Edits to a minibinder against an Alteromonas phosphatase-domain protein

The binder covered a surface formed by a helix, a neighbouring strand and nearby loops of a tyrosine-specific protein phosphatase domain-containing protein from Alteromonas. This surface mixed aromatic and aliphatic side chains with charged ones, and the 63-residue binder met it mainly through its third helix. All structures and effects described here came from computational prediction, and none was measured in the laboratory.

Target sequence: MADDNGRFPWFSLYGGKICFGNRPDTASWAPLLSAKVSHIATVQTRDENAADIRHQCLTSGLKWMWVPFETTSISASIEEAFLHQYLREITTVLKDGAHLYLHCDSTLSRCSLLFYALCHYNRLPSDSAYCALHSINPQANALSRRELKWAASLGHAALKG

Starting binder: QDELESLEKKVKKNPDDIKLWRDFKKLLKEEKSKYMTKEMIEYYIRRFEDFLERKLFNKNILQ

Co-folded model of the target and the binder:
Amino acid sequence: MADDNGRFPWFSLYGGKICFGNRPDTASWAPLLSAKVSHIATVQTRDENAADIRHQCLTSGLKWMWVPFETTSISASIEEAFLHQYLREITTVLKDGAHLYLHCDSTLSRCSLLFYALCHYNRLPSDSAYCALHSINPQANALSRRELKWAASLGHAALKG
Amino acid sequence: QDELESLEKKVKKNPDDIKLWRDFKKLLKEEKSKYMTKEMIEYYIRRFEDFLERKLFNKNILQ
């Protein structure tokens, strides 16, 4: 989330800023407000209690988005259709100037793949998208080449569709 | 059976269409498809419900 100096790894896209990190806990909310976060996107499912974060956002005066992105391959074609809509919605709030914080679980895998797809959807060259991903998540090298190629292809497919 | 496959293609092409999703969900619940296990049907319904519900929450911030 924030580094030792309280700085968030913001990436500027359109008129907005985006980063991602761990699921907010009790200690997270003051730093998020100090960093001028305007939107929290919960990249978790109903079974992972996404609604708890919604309630915390309402209490804190932050806007809440739900992005129940799954990365399992069992239903890949339907998840791919959903992903297109997630990318459109995230892009819309960034074009409106949002300071958007995405979160998933502590692996950061879903946020990393979603962010990488978002970069490709917004026409960043592959090496620029890869650098941006690592600027936010230094541990992104844990993602496989196959996963990154999959996310990139989905970003490009969403742009064309 | 062809009706189920045809409606699934429409839903995938227009995943934000609530009416298509309701028709597909109804057919899934009534369907005794040889091609879908009970677990797969429950998974699709849960995924559709999460996706539709998120649209309602996200609508206010996209306006």
């Amino acid at each position: 989330m924030a580094d030792d100096n309280g700085r968030f790894p913001w990436f500027s896209l359109y008129g907005g800023k985006i980063c991602f990190g761990n699921r907010p806990d009790t200690a997270s909310w003051a730093p998020l407000l100090s960093a001028k976060v305007s939107h929290i996107a919960t990249v978790q499912t109903r079974d992972e209690n996404a609604a708890d974060i919604r309630h915390q956002c309402l209490t804190s005066g932050l806007k809440w988005m739900w992005v129940p992105f799954e990365t399992t391959s069992i239903s890949a074609s339907i998840e791919e259709a959903f992903l297109h809509q997630y990318l459109r919605e995230i892009t819309t709030v960034l074009k409106d100037g949002a300071h958007l914080y995405l979160h998933c679980d502590s692996t950061l895998s879903r946020c990393s793949l979603l962010f990488y797809a978002l970069c490709h959807y917004n026409r960043l060259p592959s090496d620029s998208a890869y650098c941006a991903l690592h600027s936010i998540n230094p541990q992104a090298n844990a993602l496989s080449r196959r996963e990154l190629k999959w996310a990139a292809s989905l970003g490009h497919a969403a742009l064309k569709g | 059976q062809d009706e189920l496959e045809s409606l699934e293609k429409k839903v995938k092409k227009n995943p934000d269409d609530i009416k298509l999703w309701r028709d597909f969900k109804k057919l899934l619940k009534e369907e005794k498809s040889k091609y879908m296990t009970k677990e797969m049907i429950e998974y699709y319904i849960r995924r559709f419900e999460d996706f539709l519900e998120r649209k309602l929450f996200n609508k206010n911030i996209l306006q």

Each variant was made from the running best and compared with it. Edits always refer to binder residues.

Arg54→Asn, in the third helix, was predicted to be deleterious. Asparagine stayed against target Trp66, Pro68 and Tyr86 and hydrogen-bonded to the Trp66 backbone, but the salt bridge to Glu89 disappeared. Binder Lys12 also left target Ser77 and Ile78, so the cost may not have been purely local.

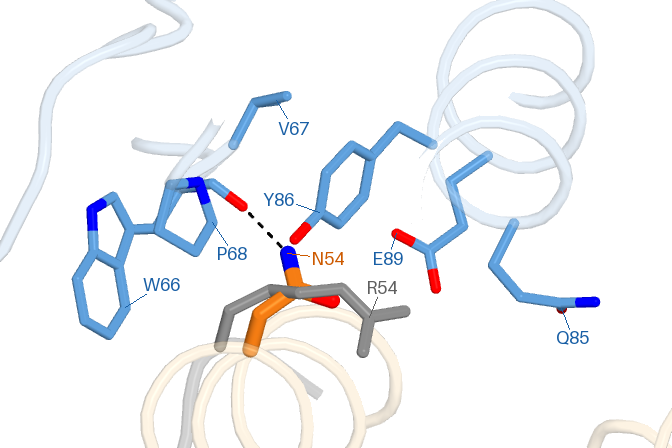
Arg54→Asn near target Trp66, Pro68, Tyr86 and Glu89, with the old side chain gray, the new one orange and target residues blue. Here and below, any dashes link polar atoms that lie close in one sampled model; the description keeps to bonds found in a majority of the models.

With Asp50→Glu, in the same helix, computed binding went up. Aspartate had formed a salt bridge with target Arg46. Glutamate instead hydrogen-bonded to that residue's backbone, kept the contacts with Trp66 and Pro68, and reached Thr45. Its extra methylene probably suited the distance to this target loop. The variant became the running best.

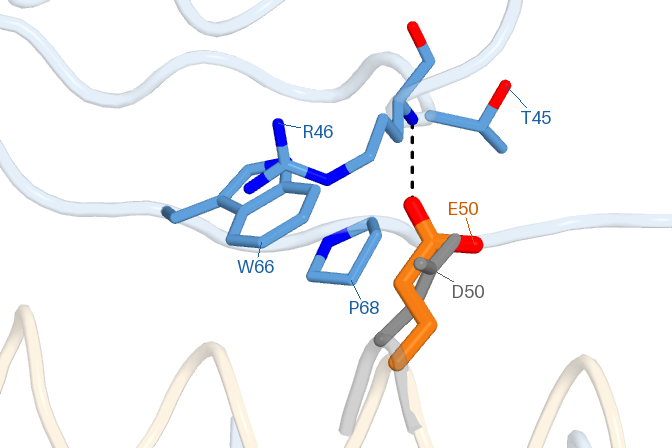
Asp50→Glu with target Thr45, Arg46, Trp66 and Pro68.

Glu39→Lys gave a predicted loss. This third-helix glutamate had only grazed target Ile74, and lysine found no lasting partner. The contacts did not explain the result, although reversing a charge can act at a distance.

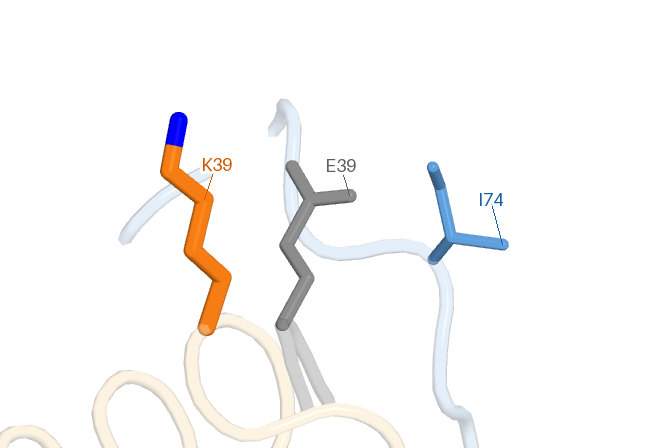
Glu39→Lys beside target Ile74.

Arg54→Ala/Phe57→Ile was predicted to boost binding. Alanine still lay against target Trp66 and Pro68, without reaching Tyr86 or Glu89. Isoleucine kept the contacts with the target's own Arg54 and Trp64 but released Trp66. Elsewhere, binder Pro15 and Asp16 engaged target Arg88, and binder Trp21 met Gln85. Smaller nonpolar side chains may have let the helix settle differently, though neither edit could be credited alone. Both were carried forward, showing that the salt bridge from position 54 was dispensable in this setting.

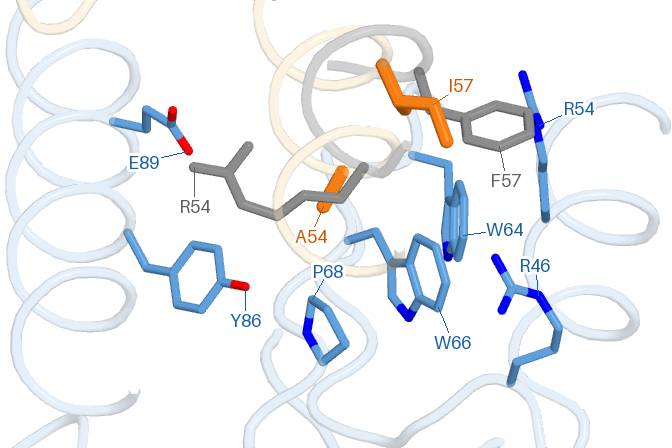
Arg54→Ala/Phe57→Ile with target Arg54, Trp64, Trp66, Pro68 and Glu89.

The modelled interaction got weaker with Ser33→Gly/Phe51→Asn. Position 33, in the second helix, was off the interface before and after. Phe51, in the third, had rested against target Phe82, Gln85 and Tyr86, whereas asparagine touched Phe82 and hydrogen-bonded to Tyr86. Binder Pro15, Asp16 and Trp21 lost their recent contacts. Removing the ring was a plausible cause, but glycine can also destabilize a helix.

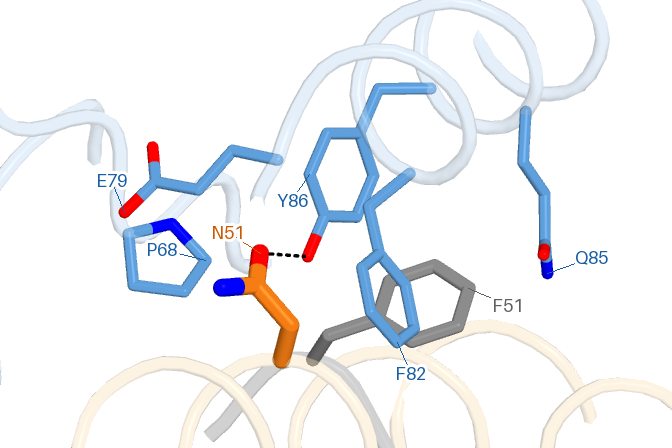
Phe51→Asn with target Phe82, Gln85 and Tyr86.

Lys55→Arg, in the third helix, produced a large predicted loss. Both residues formed a salt bridge with target Glu89, but arginine merely touched Gln85, to which lysine had hydrogen-bonded. The broader guanidinium group may have fitted this spot poorly, although the contact changes were modest for so large an effect.

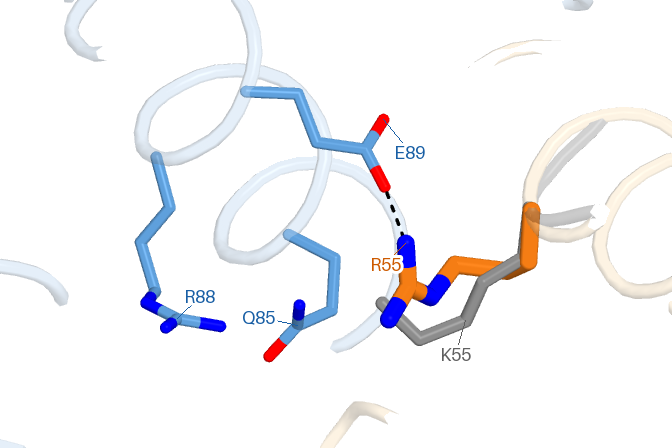
Lys55→Arg with target Gln85, Arg88 and Glu89.

Phe51→Asn on its own was predicted to diminish binding. Asparagine hydrogen-bonded to target Glu79 and Tyr86 and still touched Phe82, but left Gln85, and the salt bridge from binder Asp16 to target Arg88 broke. Polar bonds apparently could not replace a ring lying among the target's aromatic residues.

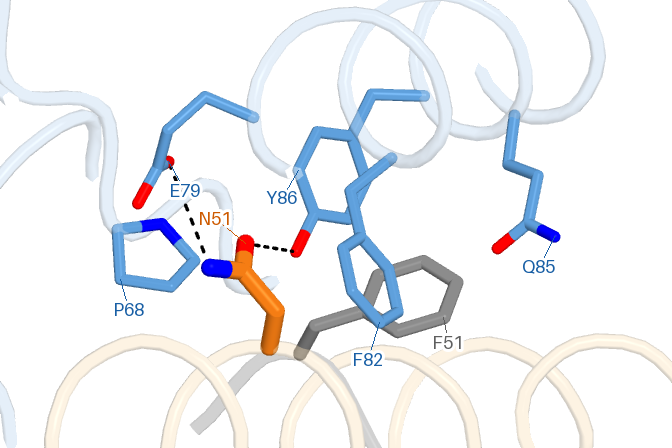
Phe51→Asn with target Glu79, Phe82, Gln85 and Tyr86.

Computed binding fell sharply with Phe51→Tyr/Ala54→Gly. Tyrosine retained target Phe82 and Tyr86 but not Gln85, while glycine lost Pro68 and only brushed Trp66. The contacts of binder Pro15 and Asp16 with target Arg88 also vanished. The added hydroxyl, the missing methyl or a more flexible helix could each have contributed.

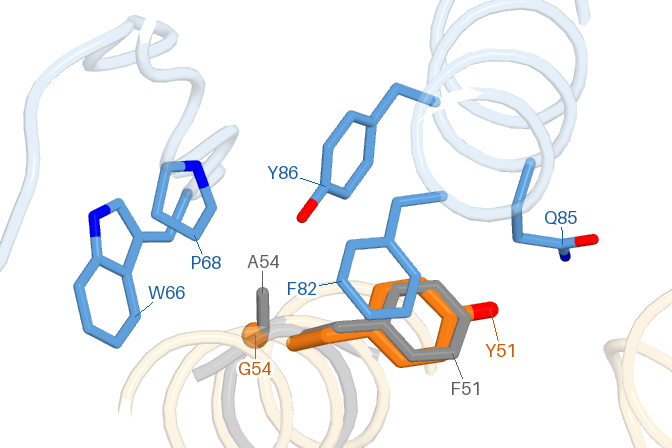
Phe51→Tyr/Ala54→Gly with target Trp66, Pro68, Phe82, Gln85 and Tyr86.

Tyr43→His/Phe51→Asn was predicted to be deleterious. In the running best, Tyr43 of the third helix hydrogen-bonded to target Glu70 and Thr72, and the shorter histidine reached only Glu70. Asn51 again traded contact with target Gln85 for a hydrogen bond to Tyr86. Because that edit was unfavorable alone, the pair revealed little about histidine.

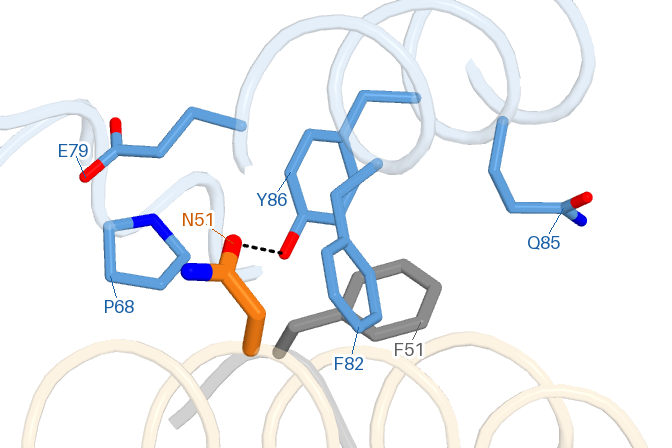
Phe51→Asn with target Pro68, Phe82, Gln85 and Tyr86.

For Pro15→Met/Leu62→Tyr, the modelled interaction got much weaker. Methionine, in the loop after the first helix, contacted target Ala81 instead of Arg88, and the adjacent binder Asp16 lost its salt bridge. Near the binder's C-terminus, tyrosine kept leucine's contact with target Thr92 but not Glu89. A less rigid loop or the bulkier terminal residue may have shifted the binder, but the edits were not separated.

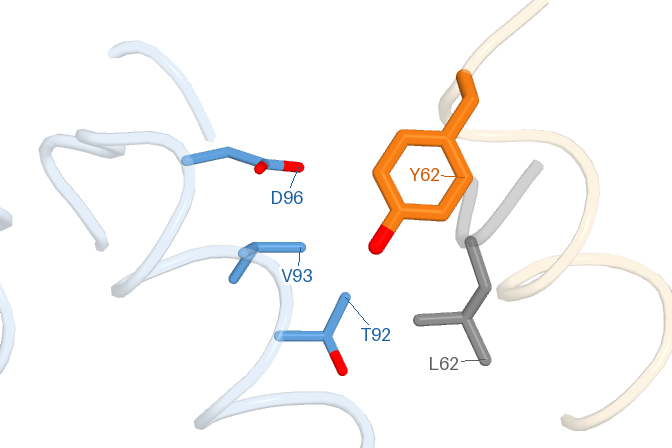
Leu62→Tyr with target Thr92, Val93 and Asp96, the old binder being overlaid on the new pose.

Tyr43→His/Lys59→Met gave a predicted gain. Histidine gave up tyrosine's hydrogen bonds to target Glu70 and Thr72 and only skimmed Glu70. Position 59, late in the third helix, had no stable contact as either lysine or methionine. The contacts therefore offered no explanation, and neither edit could be singled out. Both entered the running best.

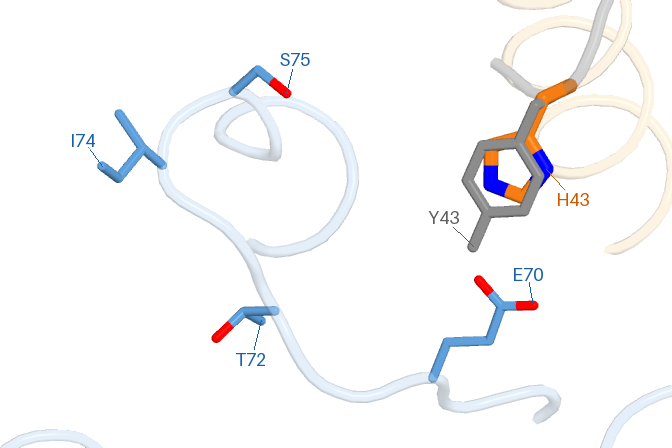
Tyr43→His with target Glu70, Thr72, Ile74 and Ser75.

Computed binding went down with Ile18→Pro/Phe51→Asn. Position 18, in the second helix, stayed clear of the target. Asn51 hydrogen-bonded to target Tyr86 but left Gln85, and binder Pro15 and Asp16 detached from Arg88. The resemblance to earlier Asn51 variants suggested that losing the ring was enough, leaving proline's effect unknown.

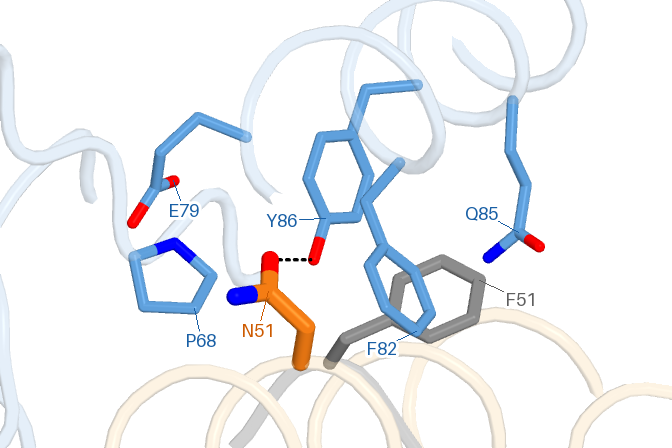
Phe51→Asn with target Glu79, Phe82, Gln85 and Tyr86.

Phe51→Asn alone, now in the running best containing His43 and Met59, gave a predicted loss. Hydrogen bonding to target Tyr86 extended to a backbone interaction, while binder Trp21 moved from target Gln85 to Ile78 and Ala81. The ring thus seemed to help position neighbouring parts of the binder as well as cover the target.

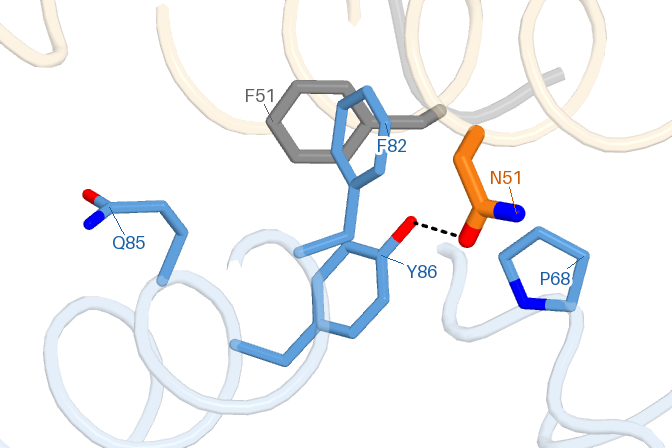
Phe51→Asn with target Pro68, Phe82, Gln85 and Tyr86.

Tyr44→Arg, in the third helix, was predicted to be strongly deleterious. Tyrosine had leaned against target Ile78, whereas arginine made no persistent contact. Binder Leu28 also lost Ile78, and binder Glu8 moved against it. Charged groups were probably a poor substitute for the hydrophobic cover around this isoleucine.

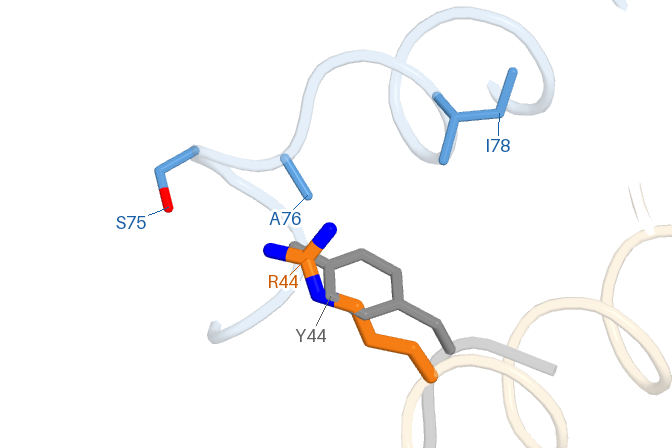
Tyr44→Arg with target Ser75, Ala76 and Ile78.

Tyr44→Arg/Phe51→Asn likewise brought a large predicted loss. Arginine left target Ile78 and only grazed Ala76, and asparagine again hydrogen-bonded to Tyr86 while releasing Gln85. New hydrogen bonds from binder Glu8 and Lys12 to target Ser77 evidently did not make up for the missing rings.

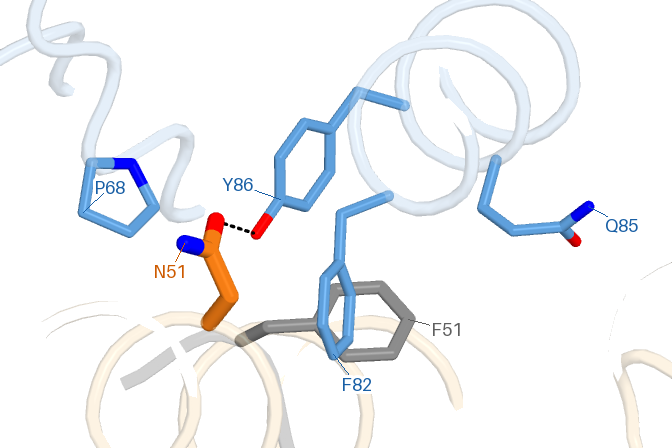
Phe51→Asn with target Phe82, Gln85 and Tyr86.

Trp21→Leu/Lys55→Arg was predicted to diminish binding greatly. Leucine, in the second helix, met target Phe82 rather than Gln85. Arginine kept the salt bridge to Glu89 and spread over Phe82, Gln85 and Tyr86, but again lacked lysine's hydrogen bond to Gln85. Since Lys55→Arg alone had been very costly in an earlier background, leucine's share was uncertain.

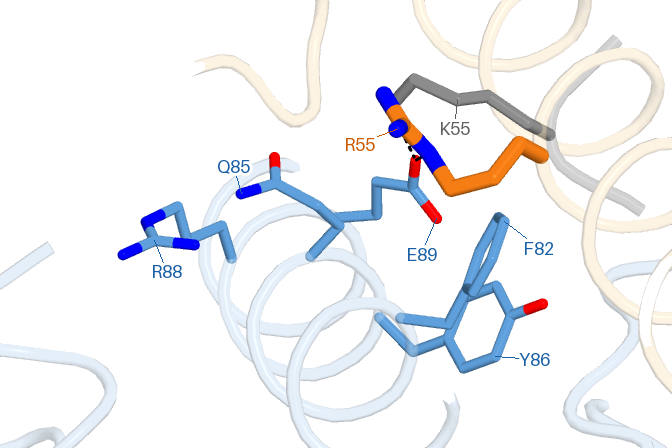
Lys55→Arg with target Phe82, Gln85, Tyr86, Arg88 and Glu89.

With Phe48→Met, in the third helix, computed binding dropped steeply. Phenylalanine had spanned target Ile78 and Phe82, but methionine reached only Phe82, and binder Pro15 and Trp21 changed partners. Hydrophobicity alone appeared insufficient here, and the breadth and rigidity of the ring probably mattered.

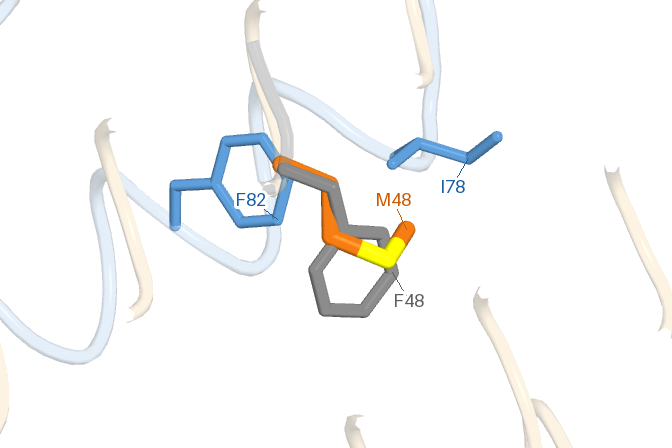
Phe48→Met with target Ile78 and Phe82.

The best design overall carried Tyr43→His/Asp50→Glu/Arg54→Ala/Phe57→Ile/Lys59→Met. Its predicted binding was far better than that of the starting binder, and its interface was modelled with confidence.

Final binder: QDELESLEKKVKKNPDDIKLWRDFKKLLKEEKSKYMTKEMIEHYIRRFEEFLEAKLINMNILQ

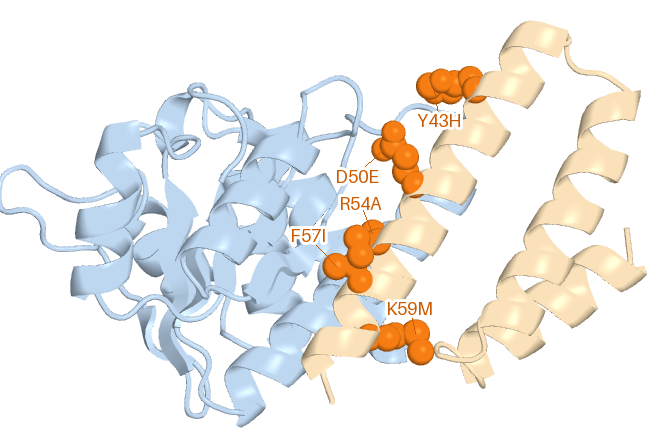
The final complex, with the target pale blue, the binder pale orange and side chains that differ from the start as orange spheres.

Taken together, the predictions favored aromatic cover of the target helix, with binder Tyr44 on Ile78, Phe48 across Ile78 and Phe82, and Phe51 against Phe82, Gln85 and Tyr86. They favored lysine at binder position 55, bonding to target Gln85 and Glu89, and glutamate at position 50, reaching the backbone of target Arg46. Compact nonpolar residues at positions 54 and 57 were favored as a pair over the target's Trp64, Trp66 and Pro68. His43 and Met59 were also supported only as a pair, without a clear structural reason.

Other contacts in the final model were not tested in isolation. These included salt bridges from binder Arg47 to target Glu70 and Glu79, from binder Glu53 to target Arg46 and from binder Asp16 to target Arg88, along with hydrogen bonds from binder Asn58 to the target's Trp66 backbone and Glu89.

The predictions most strongly disfavored arginine at binder positions 44 and 55 and methionine at 48. They also disfavored asparagine at 51 or 54 and lysine at 39, and they argued against trading aromatic packing on this surface for additional hydrogen bonds.